User: What surface does this antibody Fv cover on its target, a YHS domain-containing protein from the PVC group?

Target: MKKRLLIGMMMIAATAVFAEPQTTCPVMKGNKVNPKLYVDADGYRIYVCCGGCKKTIKADPKKYIEQMKAEGVELEKAPETKGDNTSAEKE

Starting Fv: VH: EVQLVESGGGLIQPGGSLRLSCAASGFTFSDHSMSWVRQAPGKGLEWVSVIFADGGADYADSVKGRFTISRDNSKNTLYLQMSSLRAEDTAVYYCARESFDENHYWGQGTMVTVSS VL: DIQMTQSPFTLSASVGDRVTITCRASQSILNYLNWYQQKPGKAPKLLIYAANKLVSGVPSRFSGSESGTDFTLTISSLQPEDFATYYCQQMWDFPWTFGQGTKVEIK

Structure prediction before any mutation:
């Protein structure tokens, strides 16, 4: 019966699509990120809204990463920086 | 309509304690960083403290160890607990909702006078 | 801490004059600068955010500009309601420091 199969597929698809890109600052909620301001920590790139927010993230990055994941944010991977010869920030 | 209303100001002796309140309405209080800013009579504006949505805080050096910012999200209320008050703490105290766009709102302030 | 050096401290002007107020930051703050107007007995009112963006409802005679760490508030033709004290505030890093203020007085 095609209807029963569609229900199962919808549940799988809904699970796969719930993560959302970062749009707001995790320190100062209600503020849009500045796409030029970020902290790379624990393999993730965390966007922020001001220089003070960068310092706040750097002091405890795990806290904000866990908080954003719990809120359904899809965190961007930090680019590879260890000794590679690729163009900077292209990874 | 965003509204911020400070209260709890008054006359207090040096070394005393006082708690200021800021009642917030017209927005989701728990989502926003909030600040205290003060202005001594005839003087300029001085940033005092910020509290983030998660309860993290930062302070001006002039008040560190004496003032504590806090929030009660269930009451939509911001607090400033002031201890070891000095004459130089005499000021109007404003609460503000912090933003990097035009949505940066201020209350009308509450007066604190520290005098013998 | 980021120092905001505001000048002049006091400015005497007539209605219709072009008024210019400056703030210099002690280090780069990008465009993270607000301008406020304050009248006696009132809370500060935000005029300009992000160095040059005018708040909705603020008259277009107000404008802001930046060059490096130098920021300028301009009133193109001063009106009677513009006699007030003006403050800059950097919003880049804590503490979010203010300039000392500029009192614009009637000449």

Model: It covers the target's loop from Val27 to Asn31, nearby Asn34 and Leu37, the Cys49–Cys50 pair, and helical residues including Gly51, Gly52, Lys55 and Lys63. Numbering runs sequentially along each chain. Every structure and binding outcome here is computed, not measured.

User: The first round is heavy-chain Phe100Tyr. The phenylalanine rests against target Met28, Asn31, Cys49 and Cys50, and its backbone hydrogen-bonds to Asn31. Is the variant predicted to bind worse?

Model: No, about equally. Tyrosine keeps the same contacts, and its hydroxyl apparently adds nothing. The starting Fv remains the best design so far.

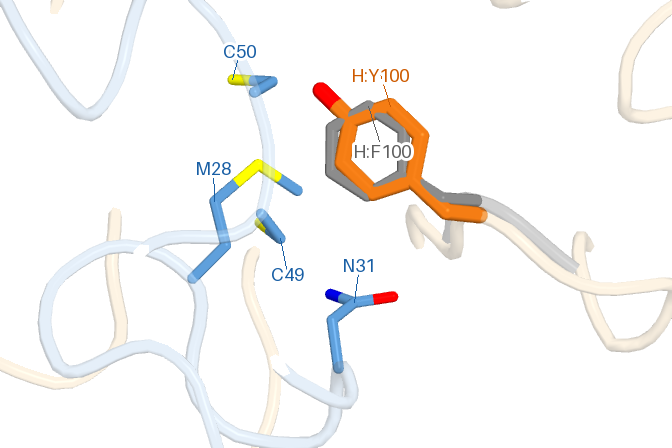
Heavy-chain Phe100Tyr, with the old side chain gray, the new one orange, and target Met28, Asn31, Cys49 and Cys50 blue. These views use one predicted model apiece and draw its polar contacts as dashes; the discussion ignores those that don't recur across predictions.

User: Heavy-chain Ser99 just grazes target Asn31. Is Ser99Thr predicted to bind more strongly?

Model: No, it appears comparable. Threonine also only grazes Asn31, so serine stays.

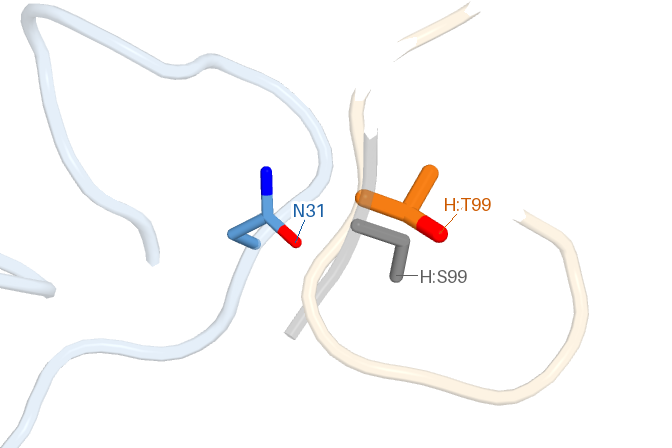
Heavy-chain Ser99Thr beside target Asn31.

User: Next come heavy-chain Asp31Gln/light-chain Trp92Ile. The aspartate brushes target Lys29 and Gly30. The tryptophan lies against target Leu37, Cys50 and Gly51, with backbone hydrogen bonds to Gly51 and Gly52. Is predicted binding lower or higher?

Model: Essentially the same, and neither change is kept. Glutamine brushes Lys29. Isoleucine retains the Leu37 contact and the backbone bonds, which may matter more than the ring. Light-chain Leu30 now reaches Leu37, while light-chain Asp93 loses its salt bridge to target Lys55.

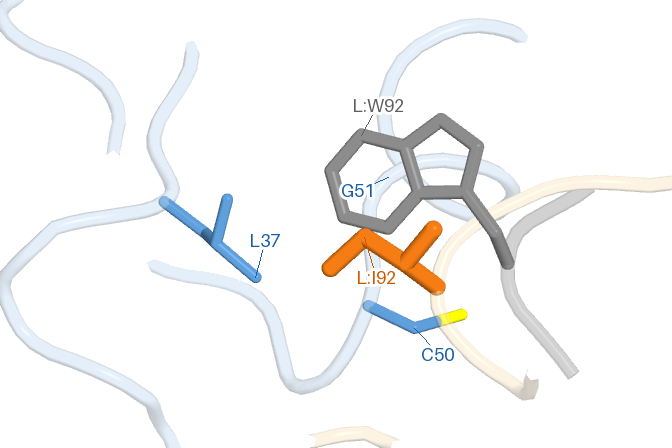
Light-chain Trp92Ile with target Leu37, Cys50 and Gly51.

User: Heavy-chain Asp54 forms a salt bridge with target Lys63 and a hydrogen bond with Tyr64, while light-chain Asp93 pairs with target Lys55. Does heavy-chain Asp54Gln/light-chain Asp93Tyr help or harm predicted binding?

Model: It harms, so both aspartates stay. Glutamine lies against target Lys29 instead, and tyrosine against Gly51 and Gly52. Losing both charge pairs is a plausible cause, though this round cannot apportion the blame.

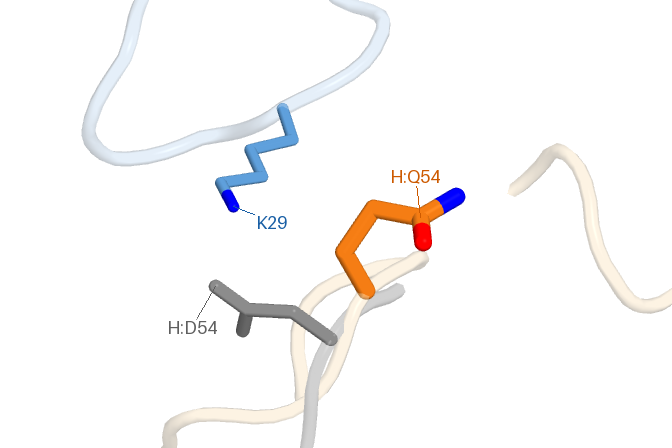
Heavy-chain Asp54Gln near target Lys29, with the old binder laid onto the new pose.

User: Heavy-chain Ser33 touches target Met28. Is Ser33Phe expected to bind worse?

Model: No, about equally. The ring meets Met28, as light-chain Phe94 now does, but extra hydrophobic bulk seems to earn nothing here. Serine stays.

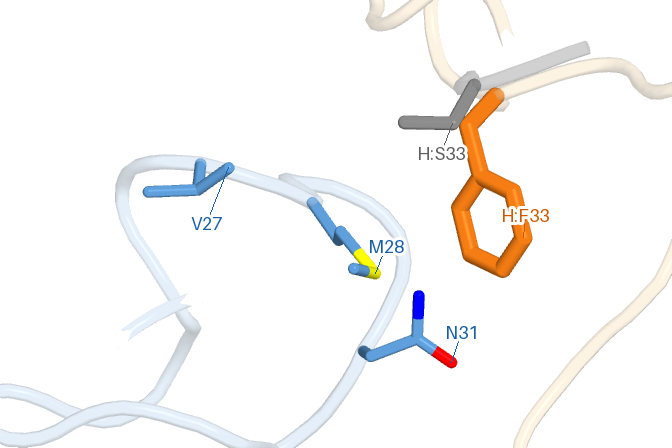
Heavy-chain Ser33Phe with target Val27, Met28 and Asn31.

User: Heavy-chain Phe52 sits against target Val27 and Met28. Is Phe52Met predicted to bind more strongly?

Model: No, it appears comparable, and is not kept. Methionine only skims Val27, so the contacts don't explain why it costs so little.

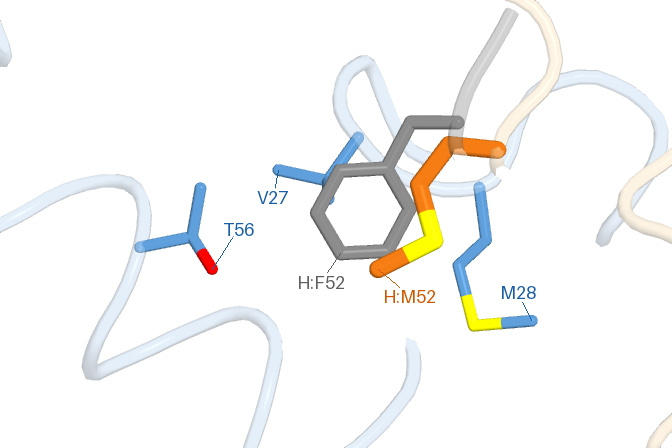
Heavy-chain Phe52Met with target Val27, Met28 and Thr56.

User: Consider light-chain Leu30Gln/Tyr32Trp. The leucine has no consistent target contact. The tyrosine lies against target Cys49 and Cys50, hydrogen-bonding to Asn34 and the Cys49 backbone. Is predicted binding lower or higher?

Model: Much lower, and the pair is dropped. The modelled placement is too uncertain to describe contacts. Tryptophan may fit the tyrosine's site poorly, but the glutamine could also contribute.

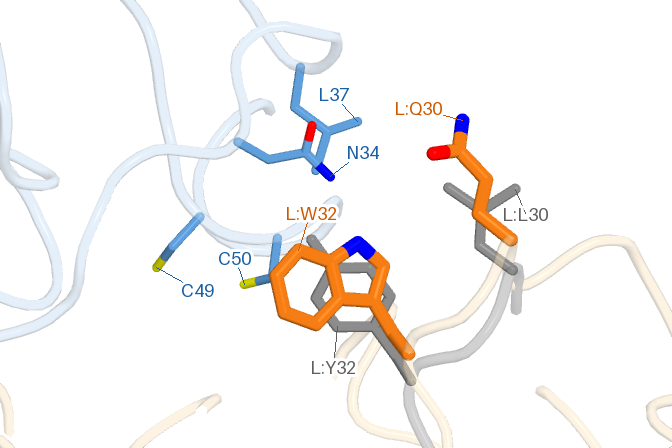
Light-chain Leu30Gln/Tyr32Trp with target Asn34, Leu37, Cys49 and Cys50.

User: Heavy-chain Gly56 has no regular target contact, while Phe100 spans target Met28, Asn31 and the cysteines. Does heavy-chain Gly56Thr/Phe100Leu help or harm predicted binding?

Model: It helps, giving a new best design so far. Threonine hydrogen-bonds to target Lys63. Leucine keeps the Asn31 and Cys49 contacts and the backbone bond, although both it and heavy-chain Ser33 ease away from Met28. The added bond may explain the gain, but neither change is tested alone.

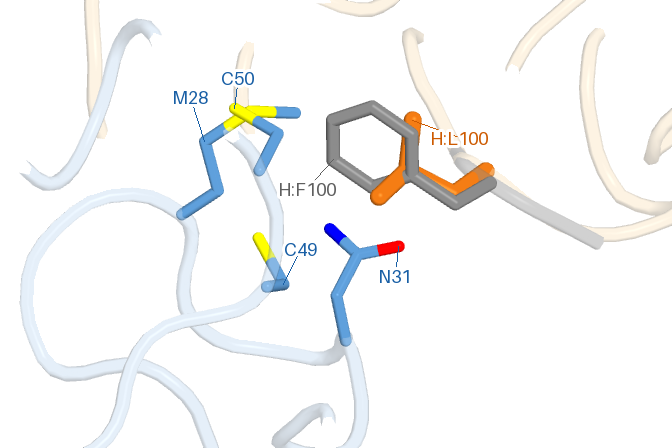
Heavy-chain Phe100Leu with target Met28, Asn31, Cys49 and Cys50.

User: On that design, is light-chain Asp93Tyr alone predicted to bind worse? The aspartate both touches and pairs with target Lys55.

Model: Yes, worse, so aspartate stays. Tyrosine leaves Lys55 for target Gly51 and Gly52. The lost charge pairing probably matters, but that bridge also vanishes in the third round without a net penalty, so the bulky ring may contribute.

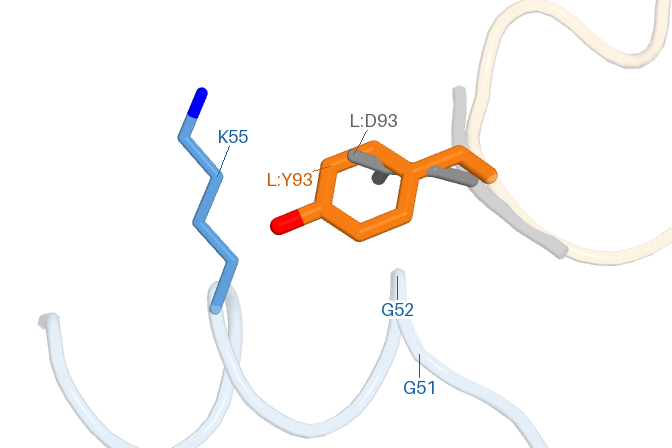
Light-chain Asp93Tyr with target Gly51, Gly52 and Lys55.

User: Heavy-chain Asp58 makes no lasting contact with the target. Is Asp58Asn predicted to bind more strongly?

Model: No, it appears comparable. Asparagine makes none either, and is not adopted in this round.

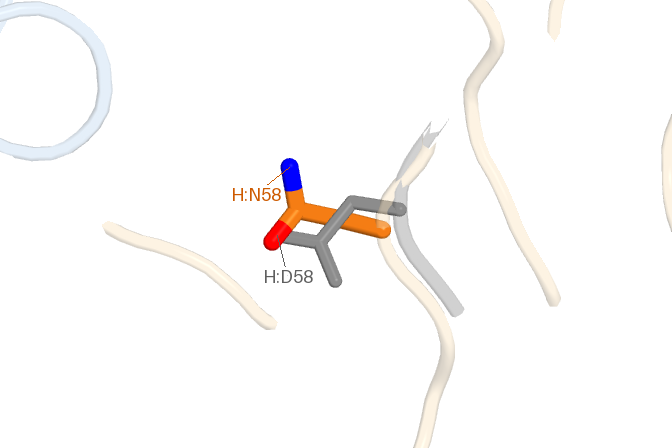
Heavy-chain Asp58Asn, with no target residue close enough to draw.

User: Heavy-chain Ser33 now only brushes target Val27 and Met28, and light-chain Trp96 leans on Met28. Is predicted binding lower or higher after heavy-chain Ser33Gln/light-chain Trp96Phe?

Model: Higher, and both carry forward. Both new residues touch Met28, as does light-chain Phe94. Glutamine also hydrogen-bonds to the backbone of target Lys29 and Gly30, and heavy-chain Asp54 gains a bond to target Gln67. A long polar side chain plausibly suits the loop's exposed backbone, though the two changes share the credit.

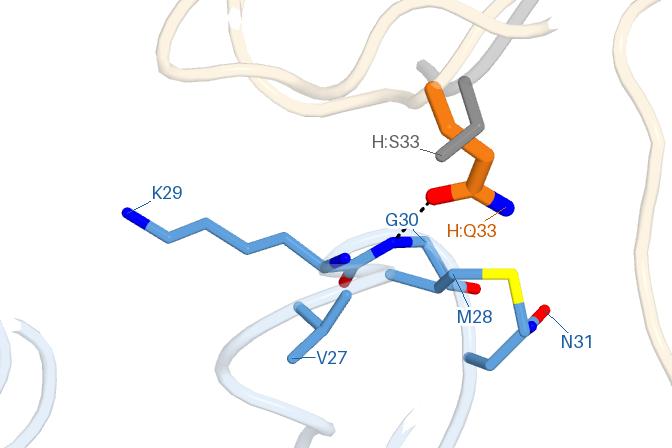
Heavy-chain Ser33Gln with target Val27, Met28, Lys29, Gly30 and Asn31.

User: Light-chain Tyr32 holds target Asn34 and the cysteines, while light-chain Met91 grazes Cys50. Does Tyr32Ile/Met91Ile help or harm predicted binding?

Model: It harms, and is discarded. Ile91 still grazes Cys50, but Ile32 only skims Cys49 and has no side-chain hydrogen bonds to offer, the likeliest cause. Light-chain Leu30 gains contact with target Leu37, while heavy-chain Thr56 loses its bond to target Lys63.

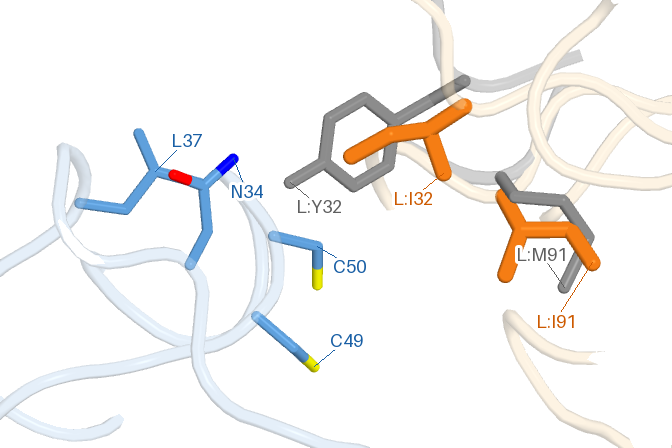
Light-chain Tyr32Ile/Met91Ile with target Asn34, Leu37, Cys49 and Cys50.

User: Heavy-chain His32 lightly touches target Gly30, and light-chain Tyr32 retains its hold on Asn34 and the cysteines. Is heavy-chain His32Asn/light-chain Tyr32Trp expected to bind worse?

Model: Yes, far worse, so neither is kept. Asparagine still brushes Gly30. Tryptophan bonds to the Cys49 backbone and touches Cys50, but misses Asn34. Every variant lacking this tyrosine fares poorly, suggesting that its size and hydroxyl suit the site, although it is never changed alone.

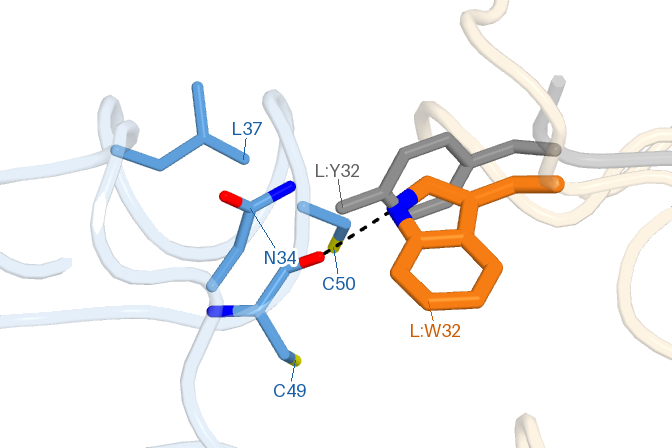
Light-chain Tyr32Trp with target Asn34, Leu37, Cys49 and Cys50.

User: Heavy-chain Asp54 engages target Lys63 and Gln67, and Leu100 meets target Asn31 and Cys49. Is heavy-chain Asp54Leu/Leu100Tyr predicted to bind more strongly?

Model: No, it appears much weaker, and is set aside. Leu54 lies against target Lys63, Tyr64 and Gln67 and bonds to Lys63 through its backbone, but cannot form the salt bridge. Tyr100 restores contact with target Met28 and Cys50, while heavy-chain Gln33 loses its Gly30 bond. Tyrosine is tolerated in the first round, so suspicion falls mainly on the missing charge.

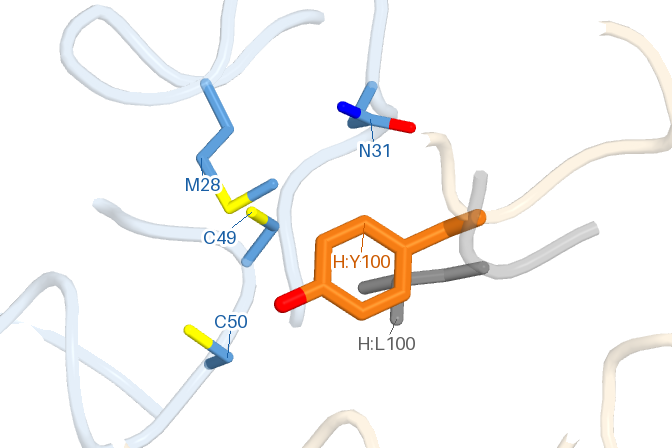
Heavy-chain Leu100Tyr with target Met28, Asn31, Cys49 and Cys50.

User: Heavy-chain Asp58 still lacks a stable target contact. Is predicted binding lower or higher after Asp58Asn on the best design so far?

Model: Higher this time, so it carries forward. Asparagine still doesn't engage the target. Heavy-chain Asp31 gains a backbone bond with target Gly30, while heavy-chain Thr56 and Leu100 lose their bonds to target Lys63 and Asn31. These shifts don't clearly explain the gain, which may depend on the intervening Ser33Gln/Trp96Phe changes.

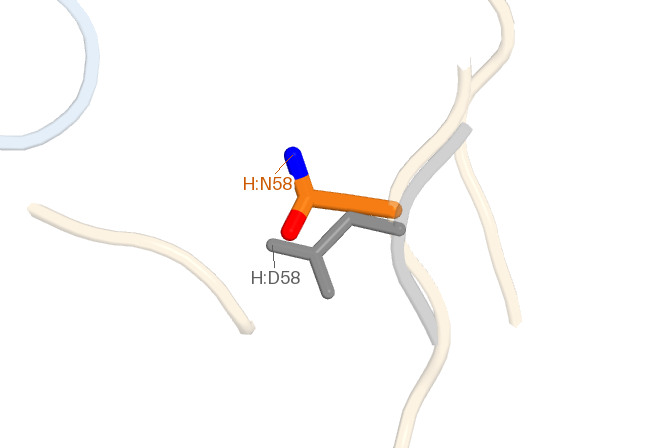
Heavy-chain Asp58Asn, with no target residue within drawing range.

User: Heavy-chain Phe52 still covers target Val27 and Met28. Does Phe52Arg help or harm predicted binding?

Model: It harms greatly, so phenylalanine stays. Arginine touches only Val27. Heavy-chain Asp31 and His32 lose their hold on target Gly30, and Gln33 its bond to Lys29, although Leu100 regains Met28 and its Asn31 bond. Since methionine is tolerated on the starting design, the trouble is probably positive charge at a hydrophobic patch near target lysines.

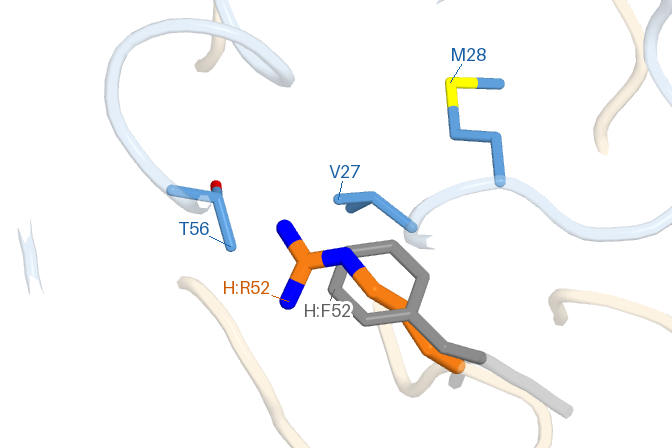
Heavy-chain Phe52Arg with target Val27, Met28 and Thr56.

User: Which design is best overall, and what does this target want?

Model: The best carries heavy-chain Ser33Gln/Gly56Thr/Asp58Asn/Phe100Leu and light-chain Trp96Phe. It is predicted to bind far better than the start, with a confidently modelled interface.

Final Fv: VH: EVQLVESGGGLIQPGGSLRLSCAASGFTFSDHQMSWVRQAPGKGLEWVSVIFADGTANYADSVKGRFTISRDNSKNTLYLQMSSLRAEDTAVYYCARESLDENHYWGQGTMVTVSS VL: DIQMTQSPFTLSASVGDRVTITCRASQSILNYLNWYQQKPGKAPKLLIYAANKLVSGVPSRFSGSESGTDFTLTISSLQPEDFATYYCQQMWDFPFTFGQGTKVEIK

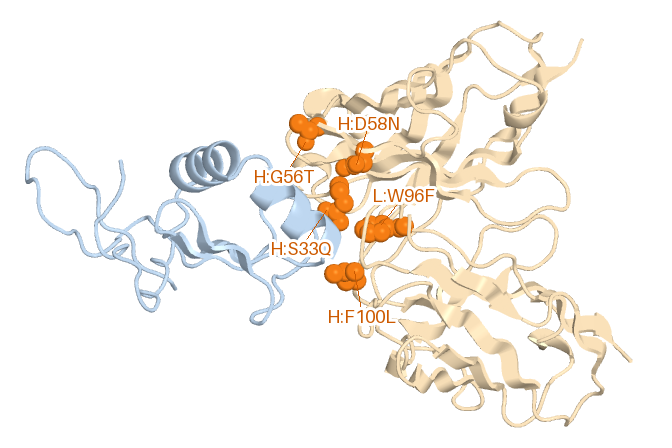
The whole final complex, with the target pale blue, the binder pale orange, and side chains that differ from the start as orange spheres.

The predictions favor hydrophobic cover for the target's Val27–Met28 patch, supplied by heavy-chain Phe52 and light-chain Phe94 and Phe96. They also favor hydrogen bonds to the adjoining loop, notably from heavy-chain Gln33. Around the target's cysteines, light-chain Tyr32 offers a ring and hydroxyl, heavy-chain Leu100 suffices without a ring, and light-chain position 92 bonds to target Gly51 and Gly52 through its backbone. Acidic residues at heavy-chain 54 and light-chain 93 complement target Lys63 and Lys55.

The predictions argue against arginine at heavy-chain 52, tyrosine at light-chain 93 and, on evidence from paired changes only, replacing light-chain Tyr32 or heavy-chain Asp54.